# Swapping nanobody residues against a Rothia repeat protein

Target sequence: MTEPNKPLEQMTAQERLDLGISYLGESRFDKAIGALSSIRREEADPETYAQAQLNLGAAYYAQSELDQSIEALSSIRREEADPETYADAQFNLGAAYAKSGKREQS

Starting nanobody: QVQLVESGGGLVQPRGSLRLSCAASGFIFDFIRFSWYRQAPGKEREMVSTIDTLDGRTNYSDSVKGRFTISRDNAKNTVYLHMNSLKPEDTAVYYCNAKVGGLDPWGQGTQVTVSS

Predicted structure:
């Protein structure tokens, strides 16, 4: 189980990203959201921020917080992300919309 | 919690057939891409087949094209790998993998052994 040895405030954006992804793999979604949401666009490489938003969207999706998932995934800009990261974001965005639509139709 | 469980492996004769199953839980419609991989002793893990959940598009490695078929049953949240015309070279541990955003869970694997 992932246990960081220093506070988030002392971590780089990349370290926070790695921590958040580790929490996701352990299904610790609240902790994942905390680490990933602390990464600011202006303080990270564009791709690091894109991956943070991609994984933040996955964490929100796992908690059925679909509006927040869509917001995170939609924030990823094509010019800021590697092609694979952007493609993954678009696929996940489609899944989030589909789940939201199914819940609204009943 | 996302979990993937492979089953259906076993010992089979050459030119035989086998169906692998991958049952997913916690993951009813989160699959973007579902994949089968395999790893033979002393070799790197290699992609065998993929299926994209949104449009149903499939892909196959050259080594299995025409012999293996990937399919899914959304009602059972299960993906299958139908393996025909099996060869000793297909002997490997077969793994299923699902990709949803940054999540990339793997199953524990199921052994397929094609006798010589």

The target is a tetratricopeptide repeat protein from Rothia, possibly just one domain of it. The site is mostly helical, running from target Ile21 to Phe29, Gln51 to Ala62 and Glu84 to Lys99. Numbering is sequential along each chain, including the nanobody's binding loops, CDR1 to CDR3.

Every structure here was predicted, and every effect comes from a computed rating of the interface, not a measurement. Each mutant was compared with the working design, the best one up to that point.

## Glycine 102 to serine

Swapping CDR3 glycine 102 to serine was predicted to be advantageous, and this mutant became the working design. The starting nanobody had no reliable placement on the target, leaving no old contacts to compare. Ser102 lay against target Ile21 and hydrogen-bonded to target Asn55 through both backbone and side chain, suggesting that a small polar residue helped anchor the loop.

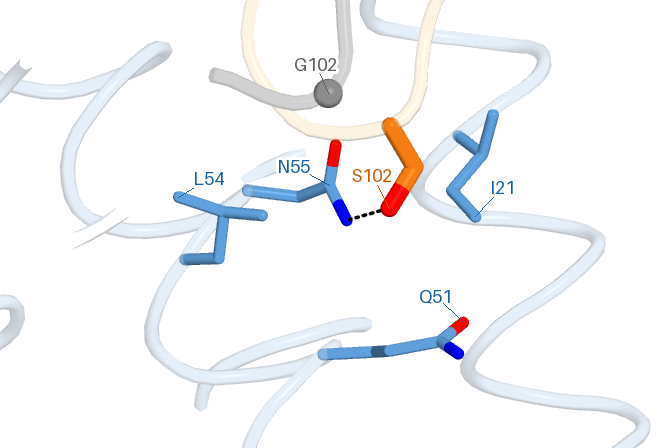
Glycine 102 to serine near target Ile21, Gln51, Leu54 and Asn55, with the old side chain gray, the new one orange and target residues blue. The close-ups each come from a single predicted structure, whose polar contacts are dashed; the discussion ignores those that don't recur across predictions.

## Isoleucine 32 to methionine and aspartate 52 to tyrosine

Changing CDR1 isoleucine 32 to methionine and CDR2 aspartate 52 to tyrosine was favored by the calculation, and both swaps were kept. Met32 grazed target Phe91, whereas isoleucine had made no consistent contact. Tyr52 packed against Phe91 as aspartate had, perhaps offering a better partner for an aromatic ring, though neither swap was isolated. Binder Asp30 lost a salt bridge to target Lys99, and binder Arg33 left Phe91.

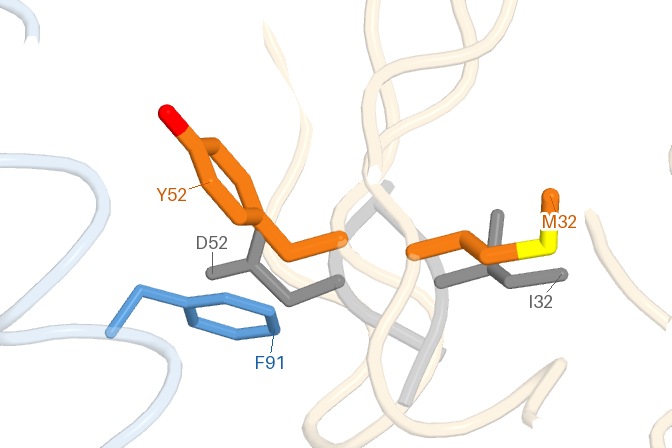
Isoleucine 32 to methionine and aspartate 52 to tyrosine, with target Phe91.

## Aspartate 30 to asparagine

The CDR1 mutant with aspartate 30 to asparagine scored below the working design and was dropped. Aspartate had packed against target Tyr61 and hydrogen-bonded to it, while the neutral amide only brushed target Tyr61, Phe91 and Ala95. Losing that bond may have outweighed a new salt bridge between binder Arg33 and target Glu84.

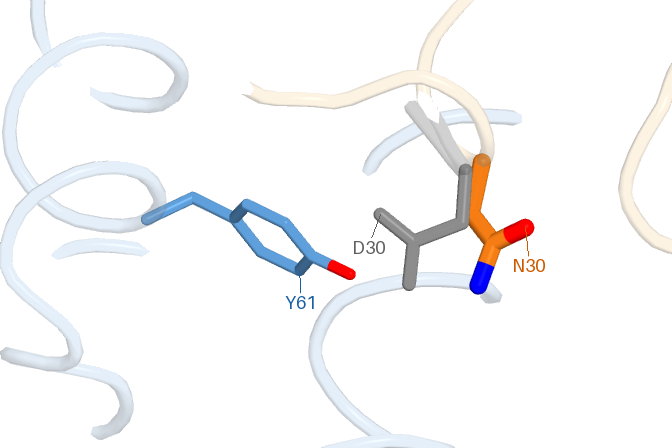
Aspartate 30 to asparagine, with target Tyr61.

## Leucine 54 to phenylalanine and glycine 101 to phenylalanine

Predicted affinity was lower with CDR2 leucine 54 to phenylalanine plus CDR3 glycine 101 to phenylalanine, so neither was retained. Binder Phe54 added target Ala98 to the leucine's contacts with Phe91 and Ala95. Binder Phe101 pressed against target Leu54, Ala58 and Asn92, where glycine had only skimmed the surface. However, binder Phe31 lost target Ala58 and binder Leu103 lost target Leu24, so the added bulk may have displaced existing packing.

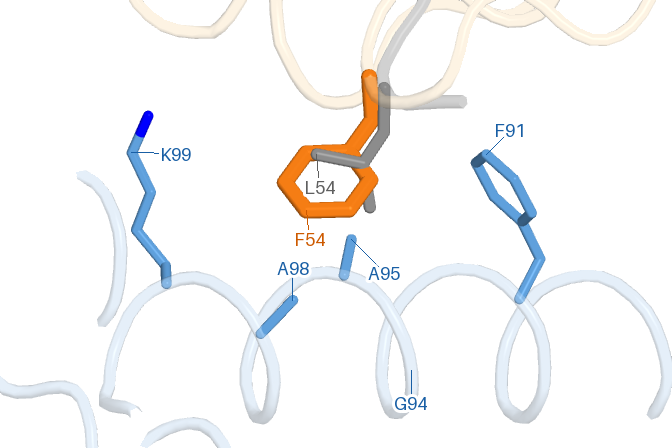
Leucine 54 to phenylalanine, with target Phe91, Gly94, Ala95, Ala98 and Lys99.

## Isoleucine 28 to proline

The calculation strongly favored CDR1 isoleucine 28 to proline, which joined the working design. Proline covered target Tyr61 and Ala62 just as isoleucine had, and the gains appeared elsewhere. The backbones of binder Gln1 and Gly26 hydrogen-bonded to target Glu26 and Ser27, respectively, and binder Val2 settled against target Gly25. Proline restricts the backbone and may have held the loop in a shape that allowed these contacts.

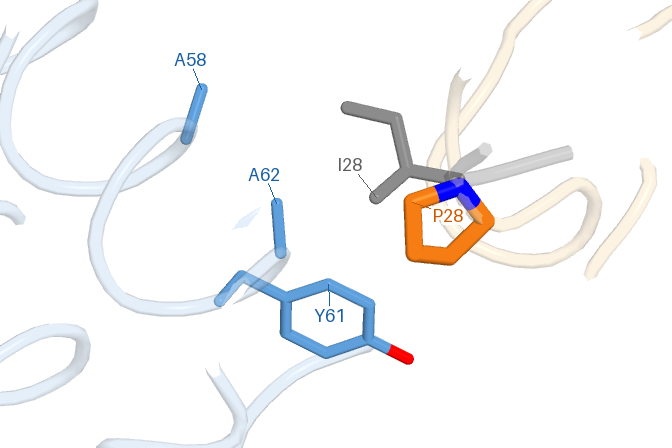
Isoleucine 28 to proline, with target Ala58, Tyr61 and Ala62.

## Glycine 101 to methionine

Replacing CDR3 glycine 101 with methionine was predicted to be severely damaging, and glycine stayed. Its light touches on target Leu54, Asn55, Asp88 and Asn92 gave way to packing on Leu54, Asn55, Ala58 and Asn92. More contact did not help, possibly because the loop needed to lie close to these helices.

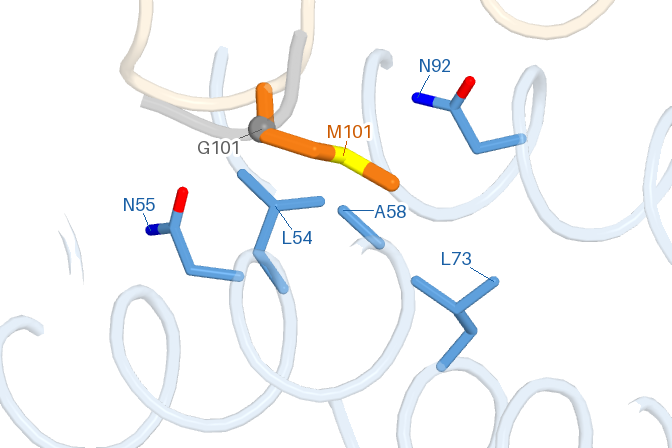
Glycine 101 to methionine, with target Leu54, Asn55, Ala58, Leu73 and Asn92.

## Phenylalanine 34 to methionine

Swapping CDR1 phenylalanine 34 to methionine was predicted to be tolerated, with no clear gain, and the working design stood. Neither hydrophobic side chain made lasting contact with the target, consistent with a position outside the interface.

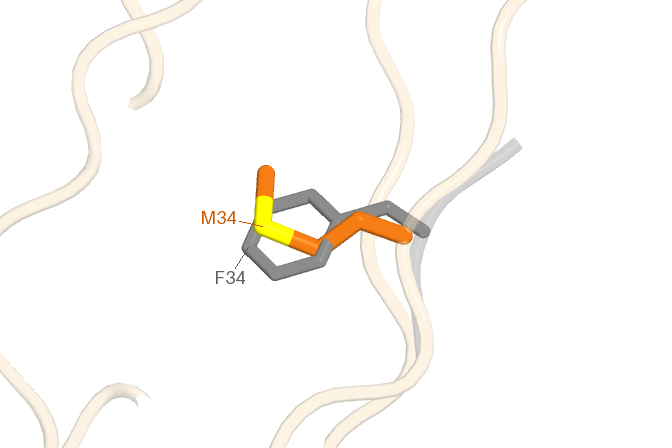
Phenylalanine 34 to methionine, with no target residue close enough to draw.

## Arginine 33 to alanine

With CDR1 arginine 33 to alanine, the mutant scored about level with the working design and was not adopted. A salt bridge to target Asp88 was replaced by a faint touch on target Phe91. The bridge apparently contributed little, as is common for charge pairs exposed to water.

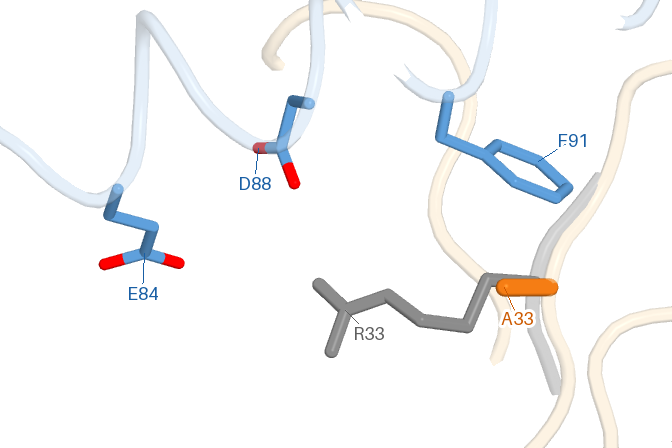
Arginine 33 to alanine, with target Glu84, Asp88 and Phe91.

## Glycine 26 to tryptophan

Changing CDR1 glycine 26 to tryptophan was disfavored by the calculation and set aside. Glycine had bonded to target Ser27 through its backbone. Tryptophan hydrogen-bonded to Ser27 and to the backbone of target Gly25, which it also packed against. But the backbone bond between binder Gln1 and target Glu26 disappeared, suggesting that the large ring disturbed the nanobody's N-terminus.

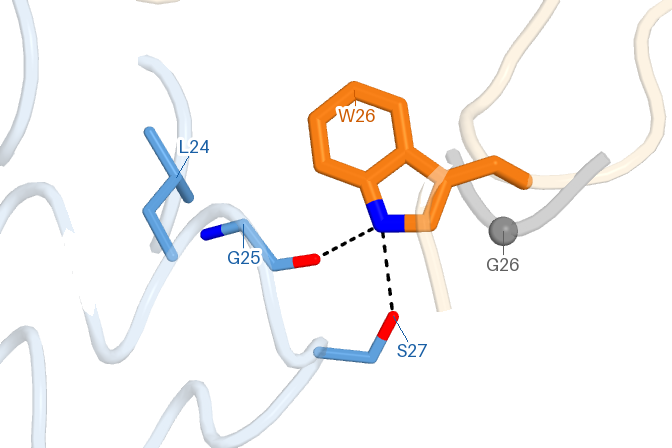
Glycine 26 to tryptophan, with target Leu24, Gly25 and Ser27.

## Tyrosine 52 to alanine and glycine 101 to tyrosine

Combining CDR2 tyrosine 52 to alanine with CDR3 glycine 101 to tyrosine gave far lower predicted affinity, and both were discarded. Ala52 scarcely reached target Phe91, while Tyr101 packed against target Leu54, Ala58 and Asn92 and hydrogen-bonded to Asn92. Binder Phe27 lost target Ala62, binder Lys99 lost its salt bridge to target Asp88, and binder Ser102 lost its backbone bond to target Asn55. Either the missing ring or the added one could have been responsible.

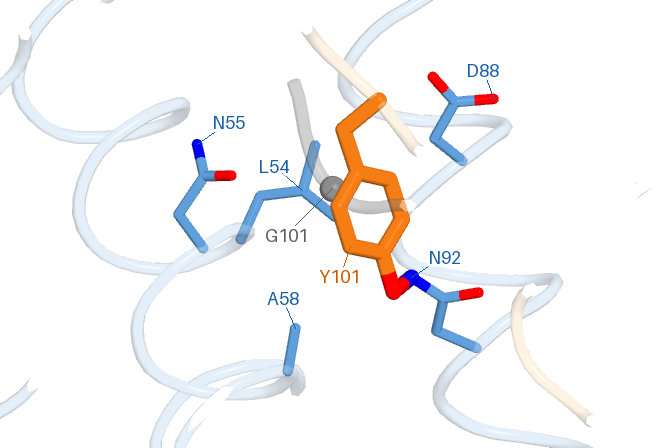
Glycine 101 to tyrosine, with target Leu54, Asn55, Ala58, Asp88 and Asn92.

## Phenylalanine 34 to methionine and aspartate 55 to glycine

Pairing CDR1 phenylalanine 34 to methionine with CDR2 aspartate 55 to glycine scored above the working design, and both were carried forward. Neither position held a target contact before or after, but binder Arg57 now rested against target Phe91. Since Met34 alone had been neutral, the gain probably came from Gly55 or the combination, perhaps by letting CDR2 turn differently.

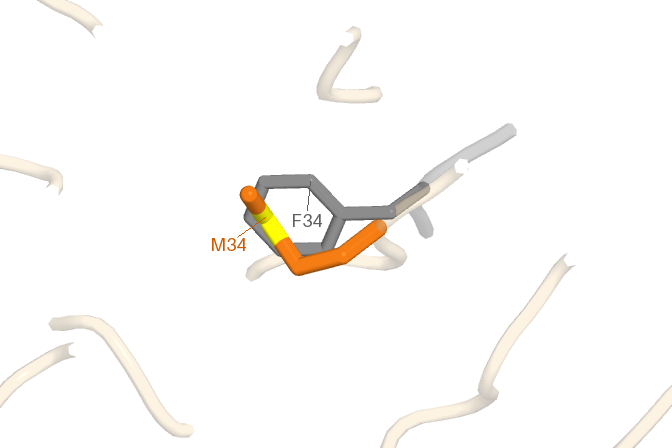
Phenylalanine 34 to methionine, with no target residue within drawing range.

## Leucine 103 to serine

Swapping CDR3 leucine 103 to serine was predicted to be damaging, so leucine remained. It had covered target Leu24 and Gly25, whereas serine only grazed target Ile21, Gly25 and Asn55. Binder Asp30, Phe31 and Val100 gained packing on target Tyr61, Ala96 and Leu24, respectively, but this apparently could not replace the leucine's hydrophobic cover.

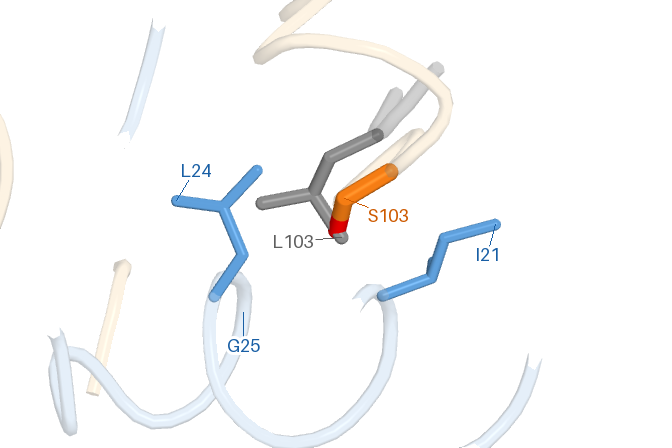
Leucine 103 to serine, with target Ile21, Leu24 and Gly25.

## Glycine 101 to phenylalanine

On its own, CDR3 glycine 101 to phenylalanine scored far below the working design and was rejected. The ring packed against target Leu54, Gly57, Ala58 and Asn92, and binder Arg33 replaced binder Arg57 on target Phe91. As with methionine, filling the space beside glycine may have unsettled a close fit.

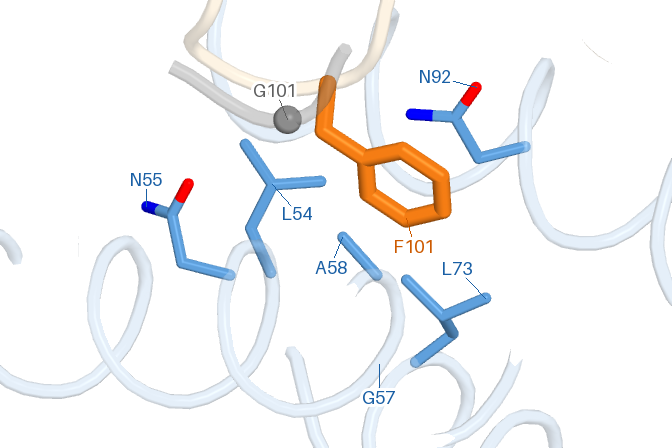
Glycine 101 to phenylalanine, with target Leu54, Asn55, Gly57, Ala58, Leu73 and Asn92.

## Aspartate 30 to tryptophan

The calculation disfavored CDR1 aspartate 30 to tryptophan, and aspartate was kept. In this working design it had hydrogen-bonded to target Tyr61 and formed a salt bridge with target Lys99. Tryptophan traded both for packing on target Ala95 and Lys99 and a bond to the Ala95 backbone, while binder Arg57 left target Phe91. Together with the asparagine result, this suggested that the carboxylate mattered.

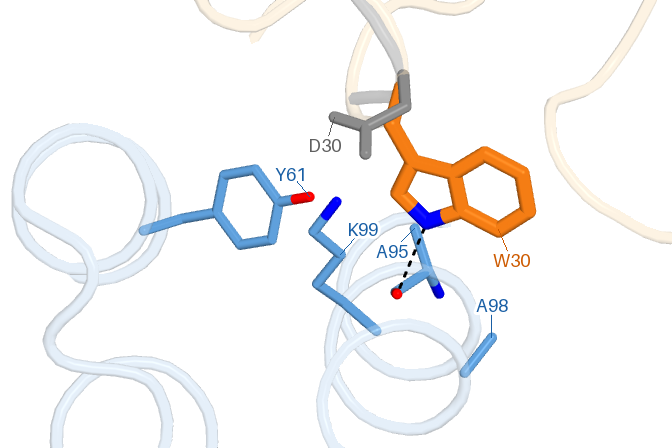
Aspartate 30 to tryptophan, with target Tyr61, Ala95, Ala98 and Lys99.

## Arginine 33 to glutamine and serine 102 to threonine

Predicted affinity was essentially unchanged by CDR1 arginine 33 to glutamine with CDR3 serine 102 to threonine, and neither was adopted. Gln33 gave up the salt bridge to target Asp88, while binder Lys99 gained one to target Glu84. Thr102 packed against target Gln51 and Asn55 instead of Ile21 but kept both hydrogen bonds to Asn55, probably because it retained a hydroxyl. Binder Asp30 and Val100 also gained packing on target Tyr61 and Leu24.

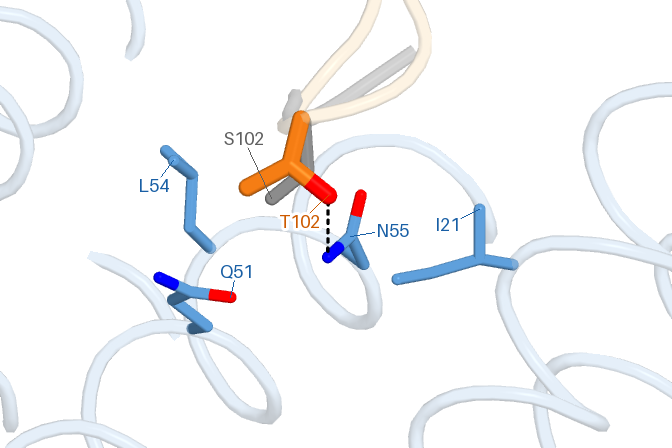
Serine 102 to threonine, with target Ile21, Gln51, Leu54 and Asn55.

## Glycine 101 to isoleucine

Changing CDR3 glycine 101 to isoleucine was strongly disfavored by the calculation and not kept. The branched side chain packed against target Leu54, Asn55 and Ala58, which glycine had only skimmed. Binder Phe27 left target Ala62, binder Arg57 left target Phe91, and binder Asp30 lost its salt bridge while gaining packing on target Tyr61. Such scattered losses suggested that bulk here shifted the whole nanobody.

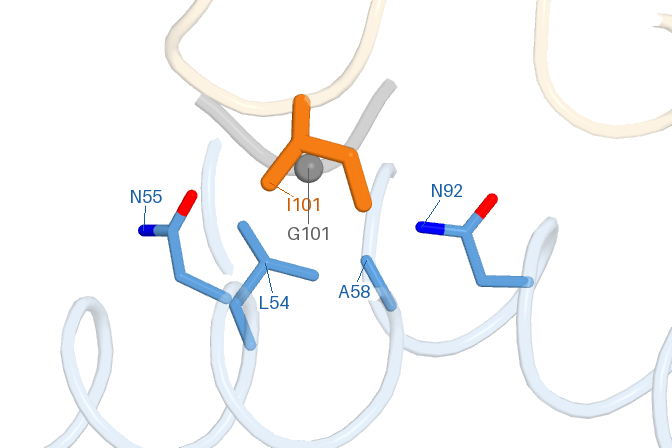
Glycine 101 to isoleucine, with target Leu54, Asn55, Ala58 and Asn92.

## Serine 102 to glycine

Returning CDR3 serine 102 to glycine lowered predicted affinity, so serine stayed. The backbone bond to target Asn55 survived, but the side-chain bond and the packing on target Ile21 vanished. Binder Gln1 and Val2 also lost their backbone bonds to target Glu26 and Gly25, although binder Asp30 gained packing on target Tyr61. This again pointed to the hydroxyl as an anchor.

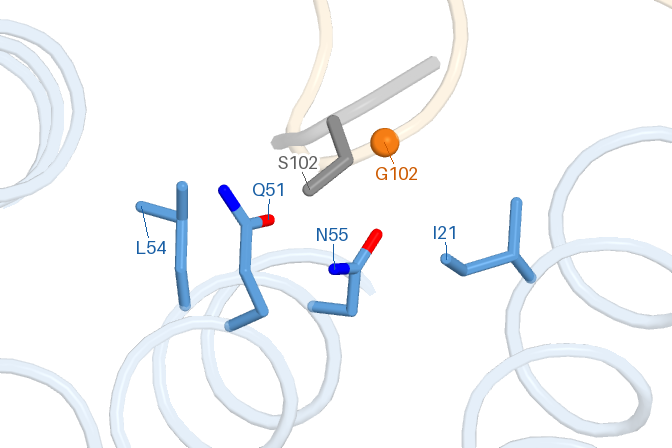
Serine 102 to glycine, with target Ile21, Gln51, Leu54 and Asn55.

## Phenylalanine 31 to tyrosine

Swapping CDR1 phenylalanine 31 to tyrosine was predicted to be tolerated without benefit, leaving phenylalanine in place. Both rings packed against target Ala58, Tyr61 and Asn92. Tyrosine added a hydrogen bond to Asn92 but lost packing on target Ala95, plausibly an even exchange.

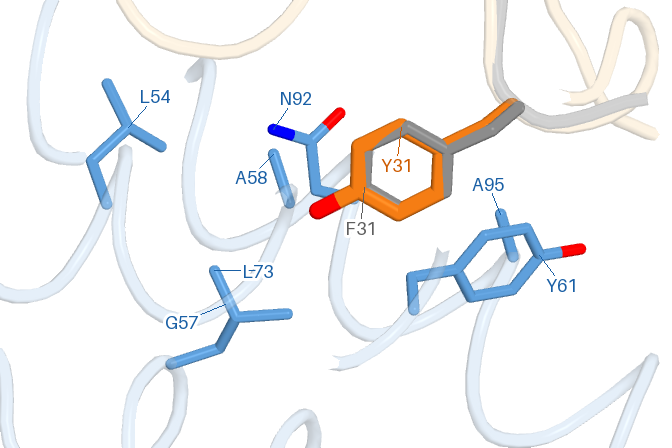
Phenylalanine 31 to tyrosine, with target Leu54, Gly57, Ala58, Tyr61, Leu73, Asn92 and Ala95.

## What this target wants from a binder

The best design carried Pro28, Met32, Met34, Tyr52, Gly55 and Ser102. It scored far above the start and had a confidently predicted interface.

Final nanobody: QVQLVESGGGLVQPRGSLRLSCAASGFPFDFMRMSWYRQAPGKEREMVSTIYTLGGRTNYSDSVKGRFTISRDNAKNTVYLHMNSLKPEDTAVYYCNAKVGSLDPWGQGTQVTVSS

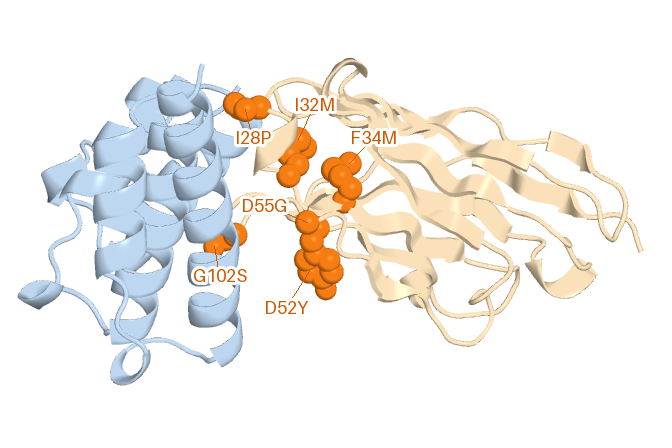
The whole final complex, with the target pale blue, the binder pale orange and side chains that differ from the start as orange spheres.

In CDR3, the predictions favor glycine at 101, a small hydroxyl side chain at 102 for target Asn55, and hydrophobic leucine at 103 over target Leu24 and Gly25. In CDR1, they favor proline at 28 and an aromatic ring at 31 along target Ala58 to Ala62, with aspartate at 30 for target Tyr61 and Lys99. The modelled interface also uses binder Phe27 against target Phe29, the binder's N-terminal backbone along target Gly25 to Ser27, and binder Tyr52 and Arg57 against target Phe91. Binder positions 33 and 34 appear more forgiving.

The predictions argue against removing the charge at binder position 30, the hydroxyl at 102 or the hydrophobic side chain at 103, and against bulk at 26. Above all, they disfavor large side chains at 101, where every one tried added packing yet came with lower predicted affinity.